This site asks a binder to solve two problems at once. Much of the surface is greasy, built from valines along a strand and from phenylalanine, leucine and alanine on a neighboring helix, and it rewards nonpolar side chains that can bury it. Around that patch sit aspartates, a glutamate and an arginine, which lose water when covered and need a polar or oppositely charged partner in return. The target is a nucleotidyltransferase from Rathayibacter iranicus, and the stretch used here may be only one domain of it. The binder is a nanobody. Every structure and every binding outcome below came from calculation; none was tested at the bench.

Target sequence: MLDRLLRAARLRPSIALEYLADDIRRLAHDHGLTDVRVFGSSARGTDDERSDVDLLVVAEPAVDFLRLAAFRARAEEILGFPVDVVVDVDGNDTVSGIRREAIPL

Starting nanobody: EVQLVESGGGLVRAGGSLRLSCAASLRTSSSSNYAMGWFRQDPGKEREFVAAILMREGITSYPDSVKGRFTISKDNARNAVYLQMNNLKPEDTAVYYCAVLGGVSPRGPPGYYWGQGTQVTVSS

Predicted complex (target, then binder):
Amino acid sequence: MLDRLLRAARLRPSIALEYLADDIRRLAHDHGLTDVRVFGSSARGTDDERSDVDLLVVAEPAVDFLRLAAFRARAEEILGFPVDVVVDVDGNDTVSGIRREAIPL
Amino acid sequence: EVQLVESGGGLVRAGGSLRLSCAASLRTSSSSNYAMGWFRQDPGKEREFVAAILMREGITSYPDSVKGRFTISKDNARNAVYLQMNNLKPEDTAVYYCAVLGGVSPRGPPGYYWGQGTQVTVSS
């Protein structure tokens, strides 16, 4: 049963996220990451089987680049799509457009 | 393959300053991300993290031992980072290695890459 759900979730990232959101939030927490949000094509509903999963996260108390890379790699294994992770920092204008677009996982 | 070229090391008295530079030879797309940073190593010890920056977001990280004294900055056009080291202490004496820390983006560098190192010596 789980295998069939996981195969169906591989149709596109937004389906995978719908079924695996709790697993991704738990994984993020284990890596010092919180406030996981989705942006890009998955958030807009325009994703397809070739789309990335685009995640926006908060790192507390500070960014740990090894844990960030490990989270991305493991999230990619769970979801079955390439994963891009953007770190949100309050007041950072570089990510302000992403912050406005992003929706809760 | 990623190659790194460091410069700017040397001898300085305690309380002085140095600026290290490092450029990476890598191809990146506008959506690619990676971190660059600095590690240091005394003879007989393991490498110690000194500073890093996410090249897309500009977010920095420092250990307490250098916080407030060292500042990392970037130049994305050159794939380069700089380490401004102020109020140097004898315990900052080490070989400083530039690094590319990959694996943070699916289209960025996949692994970790190291320069040859530059010696920083702080005399008391």

Residues are numbered sequentially along each chain, not by an antibody scheme.

In the starting model, the binder's CDR2 covered the greasy strand. Leu54 and Ile59 packed on the target's Val87, while Glu57 lay against Val86 and its side chain hydrogen-bonded to the backbone of Val87. Arg56 formed a salt bridge with the target's Asp84. From CDR3, Leu101 packed on Phe65, Tyr112 on Leu66 and Pro106 on Pro82, Val83 and Asp84, while Arg107 paired with Asp52.

The first variant was Arg107→Phe, in CDR3, and its predicted affinity fell. Arg107 had held a salt bridge with the target's Asp52; Phe107 kept no lasting contact with the target, and the modelled pose shifted. The likely reason is charge, since an aromatic ring cannot pair with an aspartate. New hydrogen bonds from Asn33 to Asp84 and Val85 did not make up for it, and Arg107 stayed.

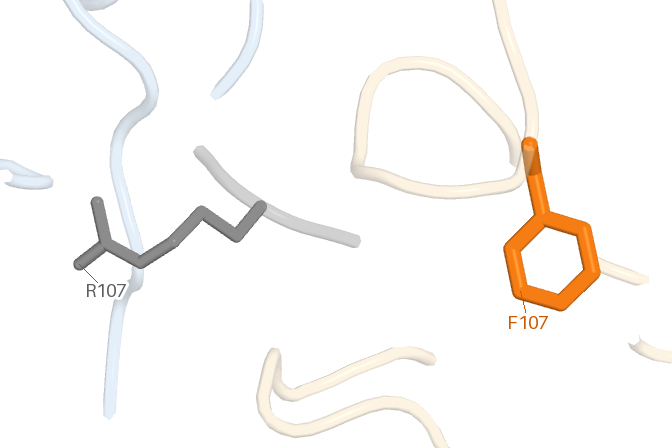
Close-up of Arg107→Phe, with the old side chain gray and the new one orange; the target would be blue, but none of its residues is close enough to be drawn. These views use one predicted model apiece and draw its polar contacts as dashes; a bond that most other predictions lack is treated as absent in the text.

Next came Leu101→Asp, also in CDR3. This variant ranked far lower in the predictions. Leu101 had packed on the target's Phe65, a nonpolar pairing, and with Asp101 the model no longer settled on a trustworthy placement, so its new contacts cannot be read. A plausible inference is that a negative charge beside Phe65 had nothing there to pair with. The starting design remained the running best.

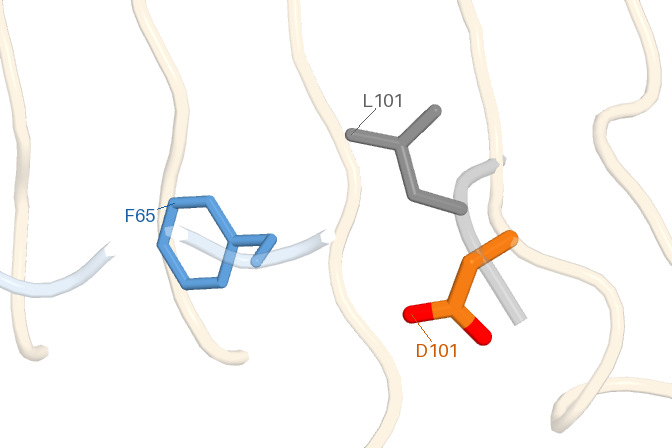
Close-up of Leu101→Asp, laid onto the earlier design's pose, with the target's Phe65 drawn.

Ser61→Thr/Pro106→Val changed CDR2 and CDR3 together, and the pair was a poorer predicted binder than the running best. Ser61 had hydrogen-bonded through its side chain to the backbone of Val63 and touched Phe65, while Pro106 had packed on Pro82, Val83 and Asp84. Neither new residue could be placed reliably, so the contacts leave the drop unexplained, and nothing here shows which change was responsible.

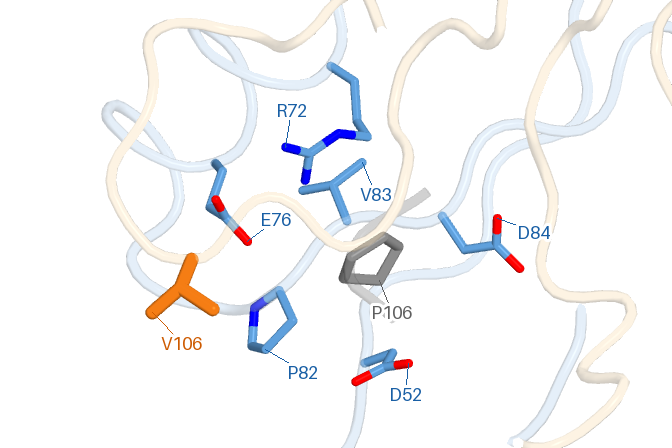
Close-up of the Pro106→Val change, laid onto the earlier design's pose, with the target's Asp52, Arg72, Glu76, Pro82, Val83 and Asp84 drawn.

Glu57→Gln/Leu101→Asp joined a CDR2 change to a CDR3 change already seen alone. Predicted affinity rose, and both changes were carried forward. Gln57 kept the hydrogen bonds to Val87 and Asn92, added one from its side chain to Asn92, and packed more widely, reaching Thr94. In a shifted pose, Asp101 now lay on Ala69 and formed a salt bridge with Arg72, a target residue of opposite charge. The gain belongs to the pair: Asp101 had done badly beside Glu57, and Gln57 had not been tried by itself.

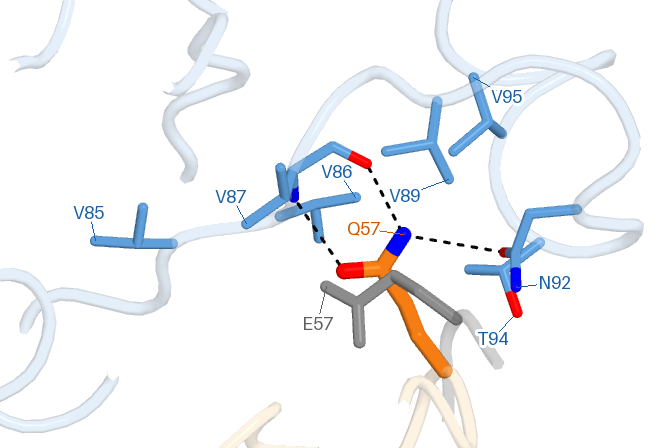
Close-up of Glu57→Gln, with the target's Val85, Val86, Val87, Val89, Asn92, Thr94 and Val95 drawn.

Ala52→Val/Ile53→Trp altered two neighbors in CDR2. It was predicted to be strongly damaging. Ala52 had packed on the target's Phe65, which Ile53 only grazed, and neither replacement gave a dependable pose. Both new side chains are larger, so crowding near Phe65 is a reasonable guess, though the two changes cannot be separated. Ala52 and Ile53 were retained.

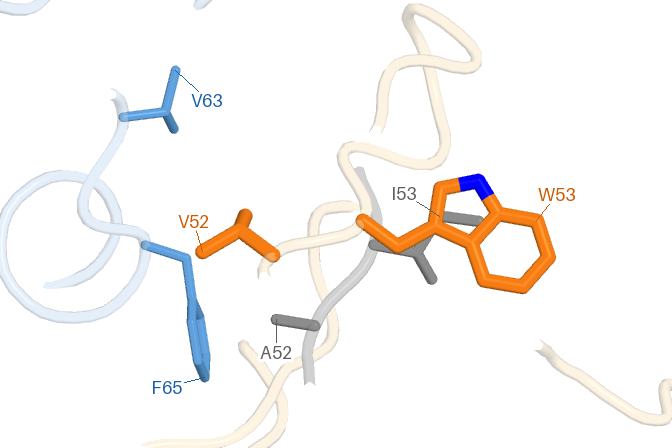
Close-up of Ala52→Val/Ile53→Trp, with the target's Val63 and Phe65 drawn.

Pro106→Ala, in CDR3, was predicted to be tolerated, ranking about level with the running best. In that design Pro106 no longer had a lasting contact with the target, and Ala106 had none either. With little to lose at this position, a near-neutral result makes sense. A new hydrogen bond from Ser29 to Arg72 and packing of Val104 on Ala73 brought no clear benefit, and Pro106 was kept.

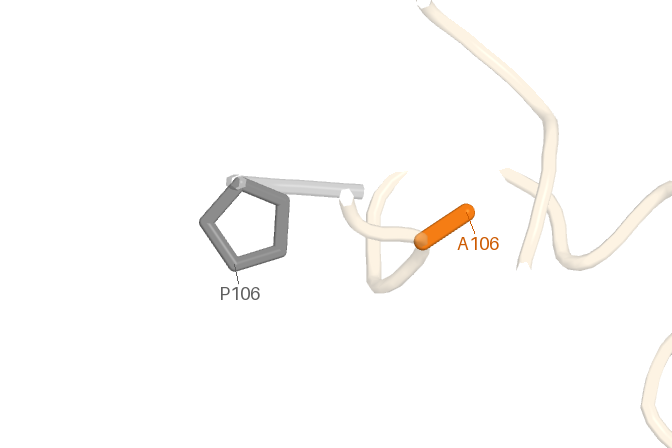
Close-up of Pro106→Ala, with the old binder laid onto the new pose; no target residue is close enough to be drawn.

Asp101→Ile put a greasy side chain back at position 101, and the variant ranked far lower in the predictions. Asp101 had packed on Ala69 and paired with Arg72; Ile101 made only slight contact with Phe65 and Leu66. An aliphatic chain cannot replace a salt bridge, which probably contributed. The pose also moved, and Asn33 lost its hydrogen bonds to Asp84 and Val85. Asp101 stayed.

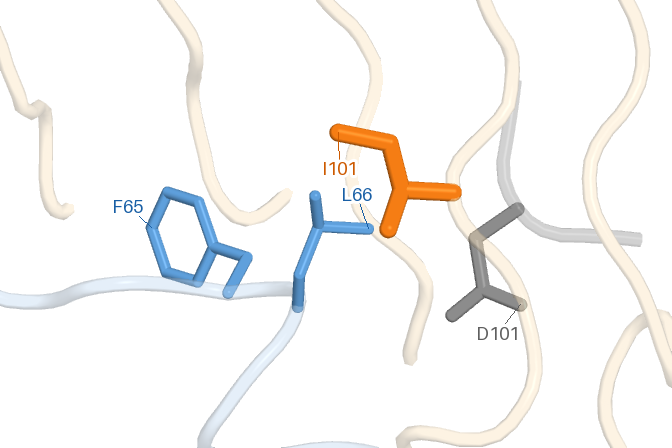
Close-up of Asp101→Ile, with the old binder laid onto the new pose and the target's Phe65 and Leu66 drawn.

Ile59→Leu, in CDR2, was a better predicted binder and became the running best. Ile59 had packed on Val89 alone, whereas Leu59 reached Val63, Phe65, Val87 and Val89. The two side chains are equally greasy but branch differently, and leucine's shape seems to suit this nonpolar pocket better. Arg107 also gained a side-chain hydrogen bond to the backbone of Gly80. In exchange, Gln57 lost its packing on Val86 and its side-chain bond to Asn92.

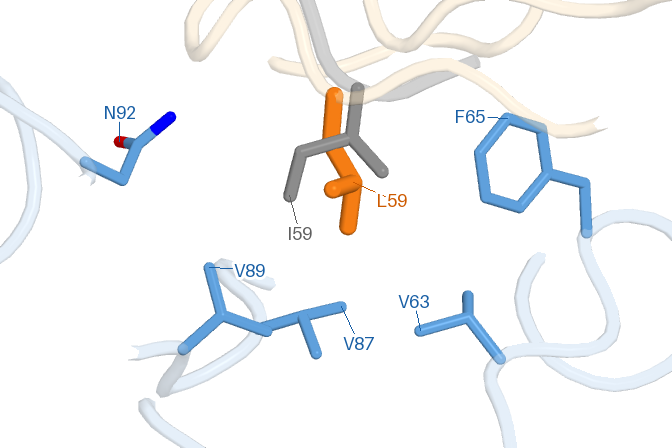
Close-up of Ile59→Leu, with the target's Val63, Phe65, Val87, Val89 and Asn92 drawn.

Asp101→Gln/Gly103→Tyr changed two nearby CDR3 positions, and predicted affinity fell sharply. Asp101 had been packing on the target's Ala69, with Gly103 only brushing Arg72. Neither replacement settled into a reliable position, so the contacts do not account for the loss. It could come from the missing negative charge, the added bulk or both. Leu59 was carried on with the original pair.

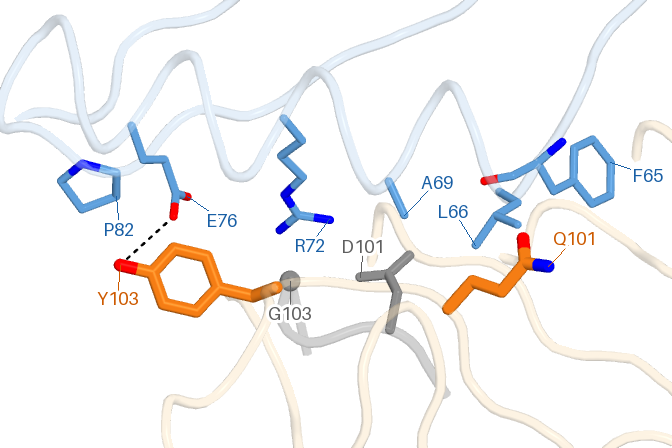
Close-up of Asp101→Gln/Gly103→Tyr, with the target's Phe65, Leu66, Ala69, Arg72, Glu76 and Pro82 drawn.

Gly103→Trp tested a large aromatic at one of those positions by itself. It ranked lower than the running best in the predictions, even though Trp103 packed on Ala69, Ala70, Arg72 and Ala73 and made a backbone hydrogen bond to Arg72. Elsewhere, Arg107 lost its bond to Gly80. That loss may be part of the cost of fitting so large a side chain, but the contacts do not fully explain the result. Gly103 remained.

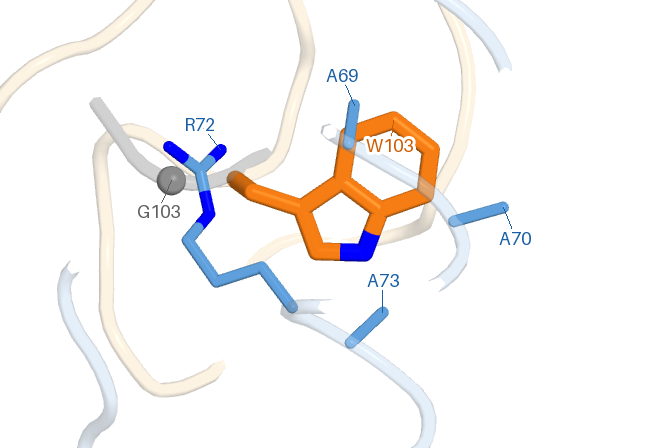
Close-up of Gly103→Trp, with the target's Ala69, Ala70, Arg72 and Ala73 drawn.

Gly102→Arg/Tyr112→Arg placed two positive charges in CDR3 and was predicted to destabilize the complex badly. Tyr112 had packed on the target's Leu66 and Ala69 and hydrogen-bonded through its side chain to the backbone of Phe65; Arg112 scarcely met Leu66. Arg102 found no lasting contact where Gly102 had just grazed Arg72. Losing an aromatic side chain from a greasy surface is a likely cause, but this pair alone could not assign the blame.

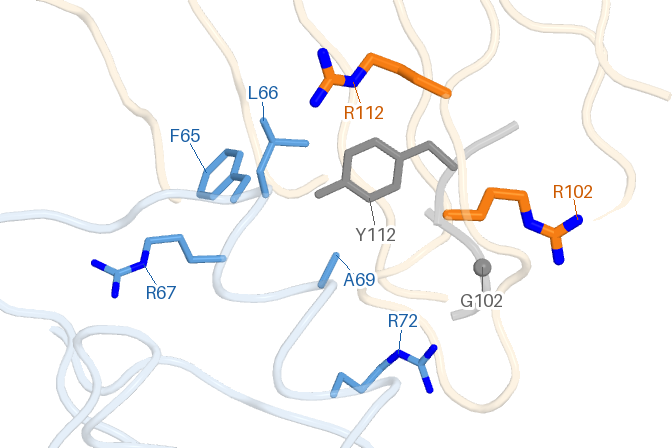
Close-up of Gly102→Arg/Tyr112→Arg, with the target's Phe65, Leu66, Arg67, Ala69 and Arg72 drawn.

Tyr112→Arg then appeared alone, and it too was a far poorer predicted binder. Tyr112's packing and its bond to Phe65 disappeared again, leaving Arg112 with only a light touch on Leu66. So this change is enough to cause a large predicted loss, most simply because a charged chain replaced an aromatic one; what Gly102→Arg added is unknown. The pose shifted as well, and Tyr112 was kept.

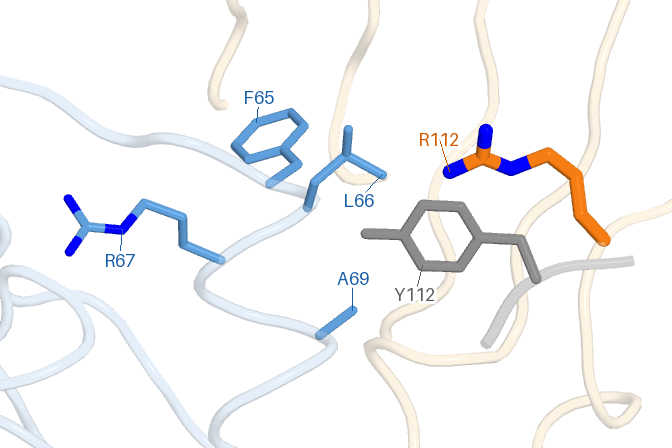
Close-up of Tyr112→Arg, with the target's Phe65, Leu66, Arg67 and Ala69 drawn.

Gly108→Arg, further along CDR3, lowered the predicted affinity. Gly108 had only skimmed the target's Arg72 and Glu76, and Arg108 held no lasting contact at all. Arg107, next door, lost its hydrogen bond to Gly80, perhaps because the bulky new side chain disturbed the loop. Fresh hydrogen bonds from Ser31 and Ser32 to Asp84 did not offset this, and Gly108 stayed.

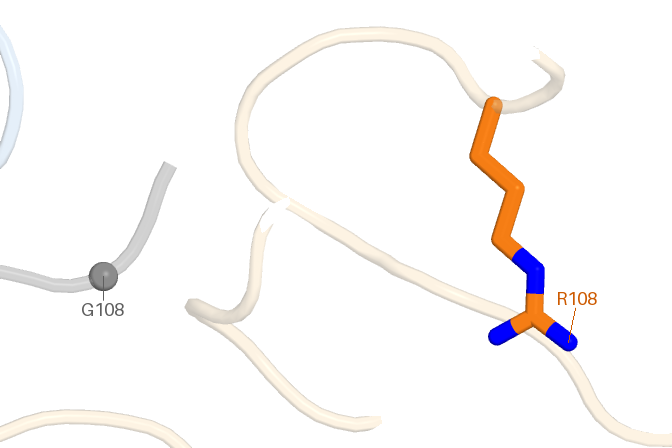
Close-up of Gly108→Arg, with the old binder laid onto the new pose; no target residue is close enough to be drawn.

Ser32→Arg, in CDR1, was predicted to stabilize the complex and became the running best. Ser32 had come only marginally near Asp84. Arg32 formed salt bridges with the target's Asp52 and Glu76 and hydrogen-bonded through its side chain to the backbone of Val83. A positive charge between two acids is a sensible source of the gain, although Arg32 also sat close to the like-charged Arg72. In addition, the backbones of Arg107 and Gly108 now bonded to Glu76 and Arg72.

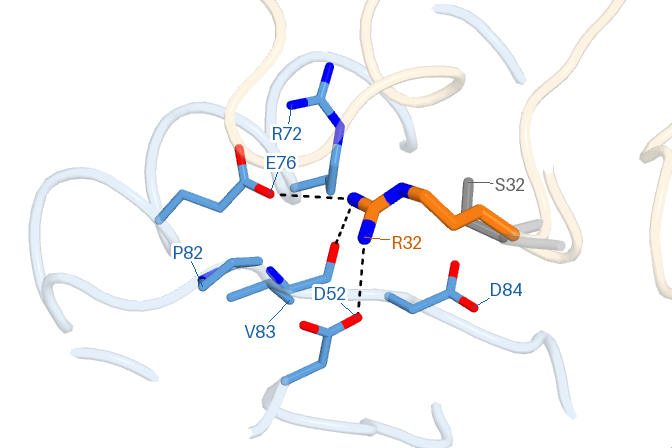
Close-up of Ser32→Arg, with the target's Asp52, Arg72, Glu76, Pro82, Val83 and Asp84 drawn.

Ser61→Tyr, in CDR2, ranked far lower in the predictions despite richer local contact. Ser61 had packed on Phe65; Tyr61 also reached Val87 and Val89 and hydrogen-bonded through its side chain to the backbone of Val87. But the pose shifted, costing Arg32 its salt bridge with Asp52 and Asn33 its bonds to Asp84 and Val85. The larger side chain probably forced that trade. Ser61 was retained.

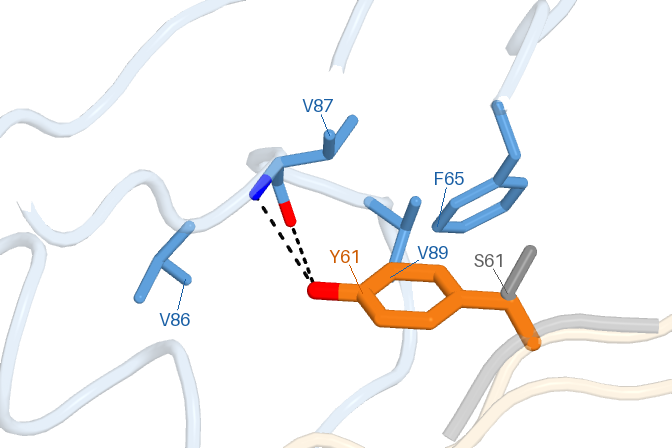
Close-up of Ser61→Tyr, with the old binder laid onto the new pose and the target's Phe65, Val86, Val87 and Val89 drawn.

Arg107→Asn returned to the CDR3 arginine, and the variant was a poorer predicted binder. Arg107 had packed on Glu76, Phe81 and Pro82, with its side chain bonded to the backbone of Gly80 and its own backbone to Glu76. Asn107 kept only faint contact with Glu76, Phe81 and Pro82. Asparagine is shorter and uncharged, which fits the loss, and Arg107 was kept.

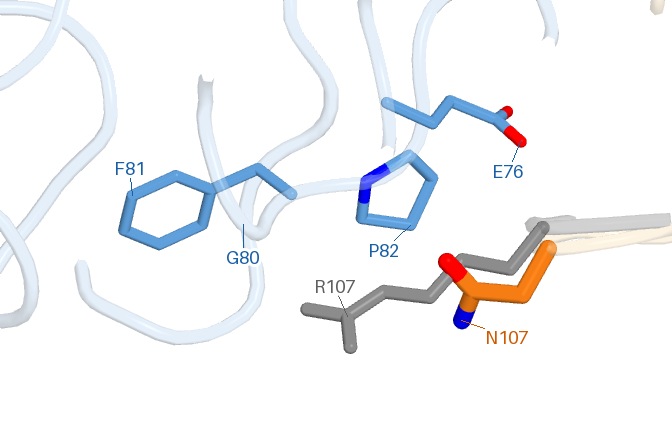
Close-up of Arg107→Asn, with the target's Glu76, Gly80, Phe81 and Pro82 drawn.

Gln57→Arg, in CDR2, was predicted to be severely damaging. Gln57 had packed on Val86, Val87 and Thr94, with hydrogen bonds to Val87 and Asn92. Arg57 gave no dependable pose, so what replaced those contacts is unclear. Arginine is longer and positively charged, and it may simply not fit where glutamine did. Gln57 stayed.

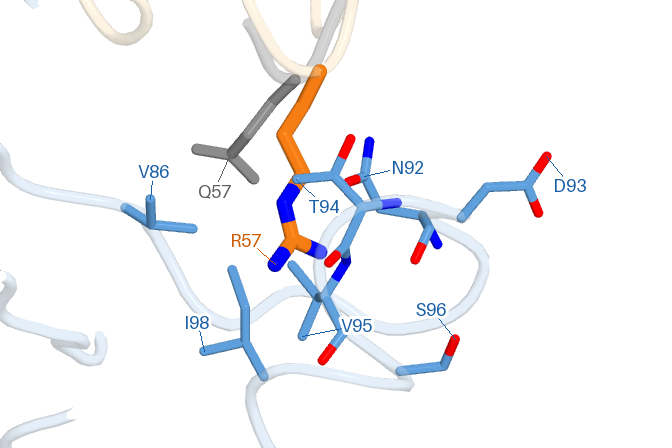
Close-up of Gln57→Arg, laid onto the earlier design's pose, with the target's Val86, Asn92, Asp93, Thr94, Val95, Ser96 and Ile98 drawn.

Asp101→Val offered position 101 another aliphatic side chain, and predicted affinity fell. Val101 packed on Leu66 but gave up Asp101's contact with Ala69 and its salt bridge with Arg72, a loss an uncharged side chain could not repair. Arg32 also lost its hydrogen bond to Val83. The running best was unchanged.

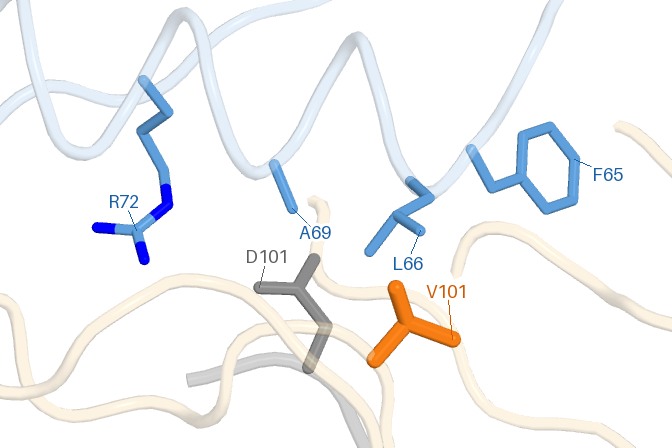
Close-up of Asp101→Val, with the target's Phe65, Leu66, Ala69 and Arg72 drawn.

The overall best was therefore the design carrying Ser32→Arg, Glu57→Gln, Ile59→Leu and Leu101→Asp, which ranked far higher than the start in predicted binding.

Final nanobody: EVQLVESGGGLVRAGGSLRLSCAASLRTSSSRNYAMGWFRQDPGKEREFVAAILMRQGLTSYPDSVKGRFTISKDNARNAVYLQMNNLKPEDTAVYYCAVDGGVSPRGPPGYYWGQGTQVTVSS

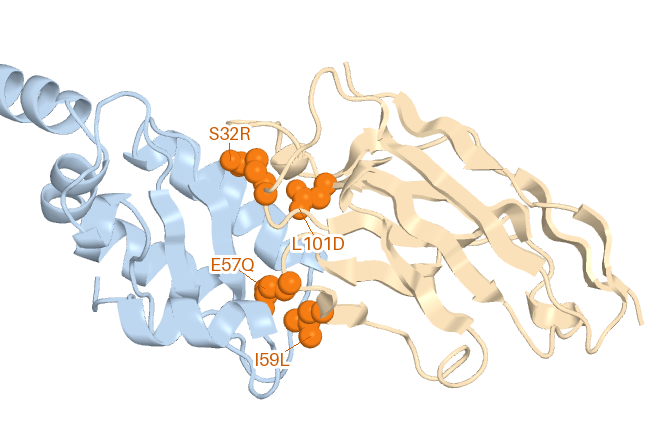
The whole final complex, with the target pale blue, the binder pale orange and the side chains that differ from the start shown as orange spheres.

Taken together, the predictions favor a binder that matches greasy with greasy and charge with opposite charge. Against the target's Val63, Phe65, Val87 and Val89, they favor leucine at 59, with small residues beside it: serine at 61 and, less certainly because two changes came together, alanine at 52. Position 57 suits a neutral, hydrogen-bonding glutamine, and arginine there is best avoided. Tyrosine at 112 should keep its aromatic contact with Leu66. Among the charges, arginine at 32 answers Asp52 and Glu76, and arginine at 107 serves the edge around Gly80 and Pro82 better than phenylalanine or asparagine did. Aspartate at 101 pairs with Arg72, but its benefit appeared only alongside Gln57, and the isoleucine and valine tried there later both ranked lower. Glycine looks preferable at 103 and 108, while 106 tolerated alanine and seems to matter less. The broader caution is that added contact is not enough: Trp103 and Tyr61 both touched more of the target, yet both were predicted to bind less well.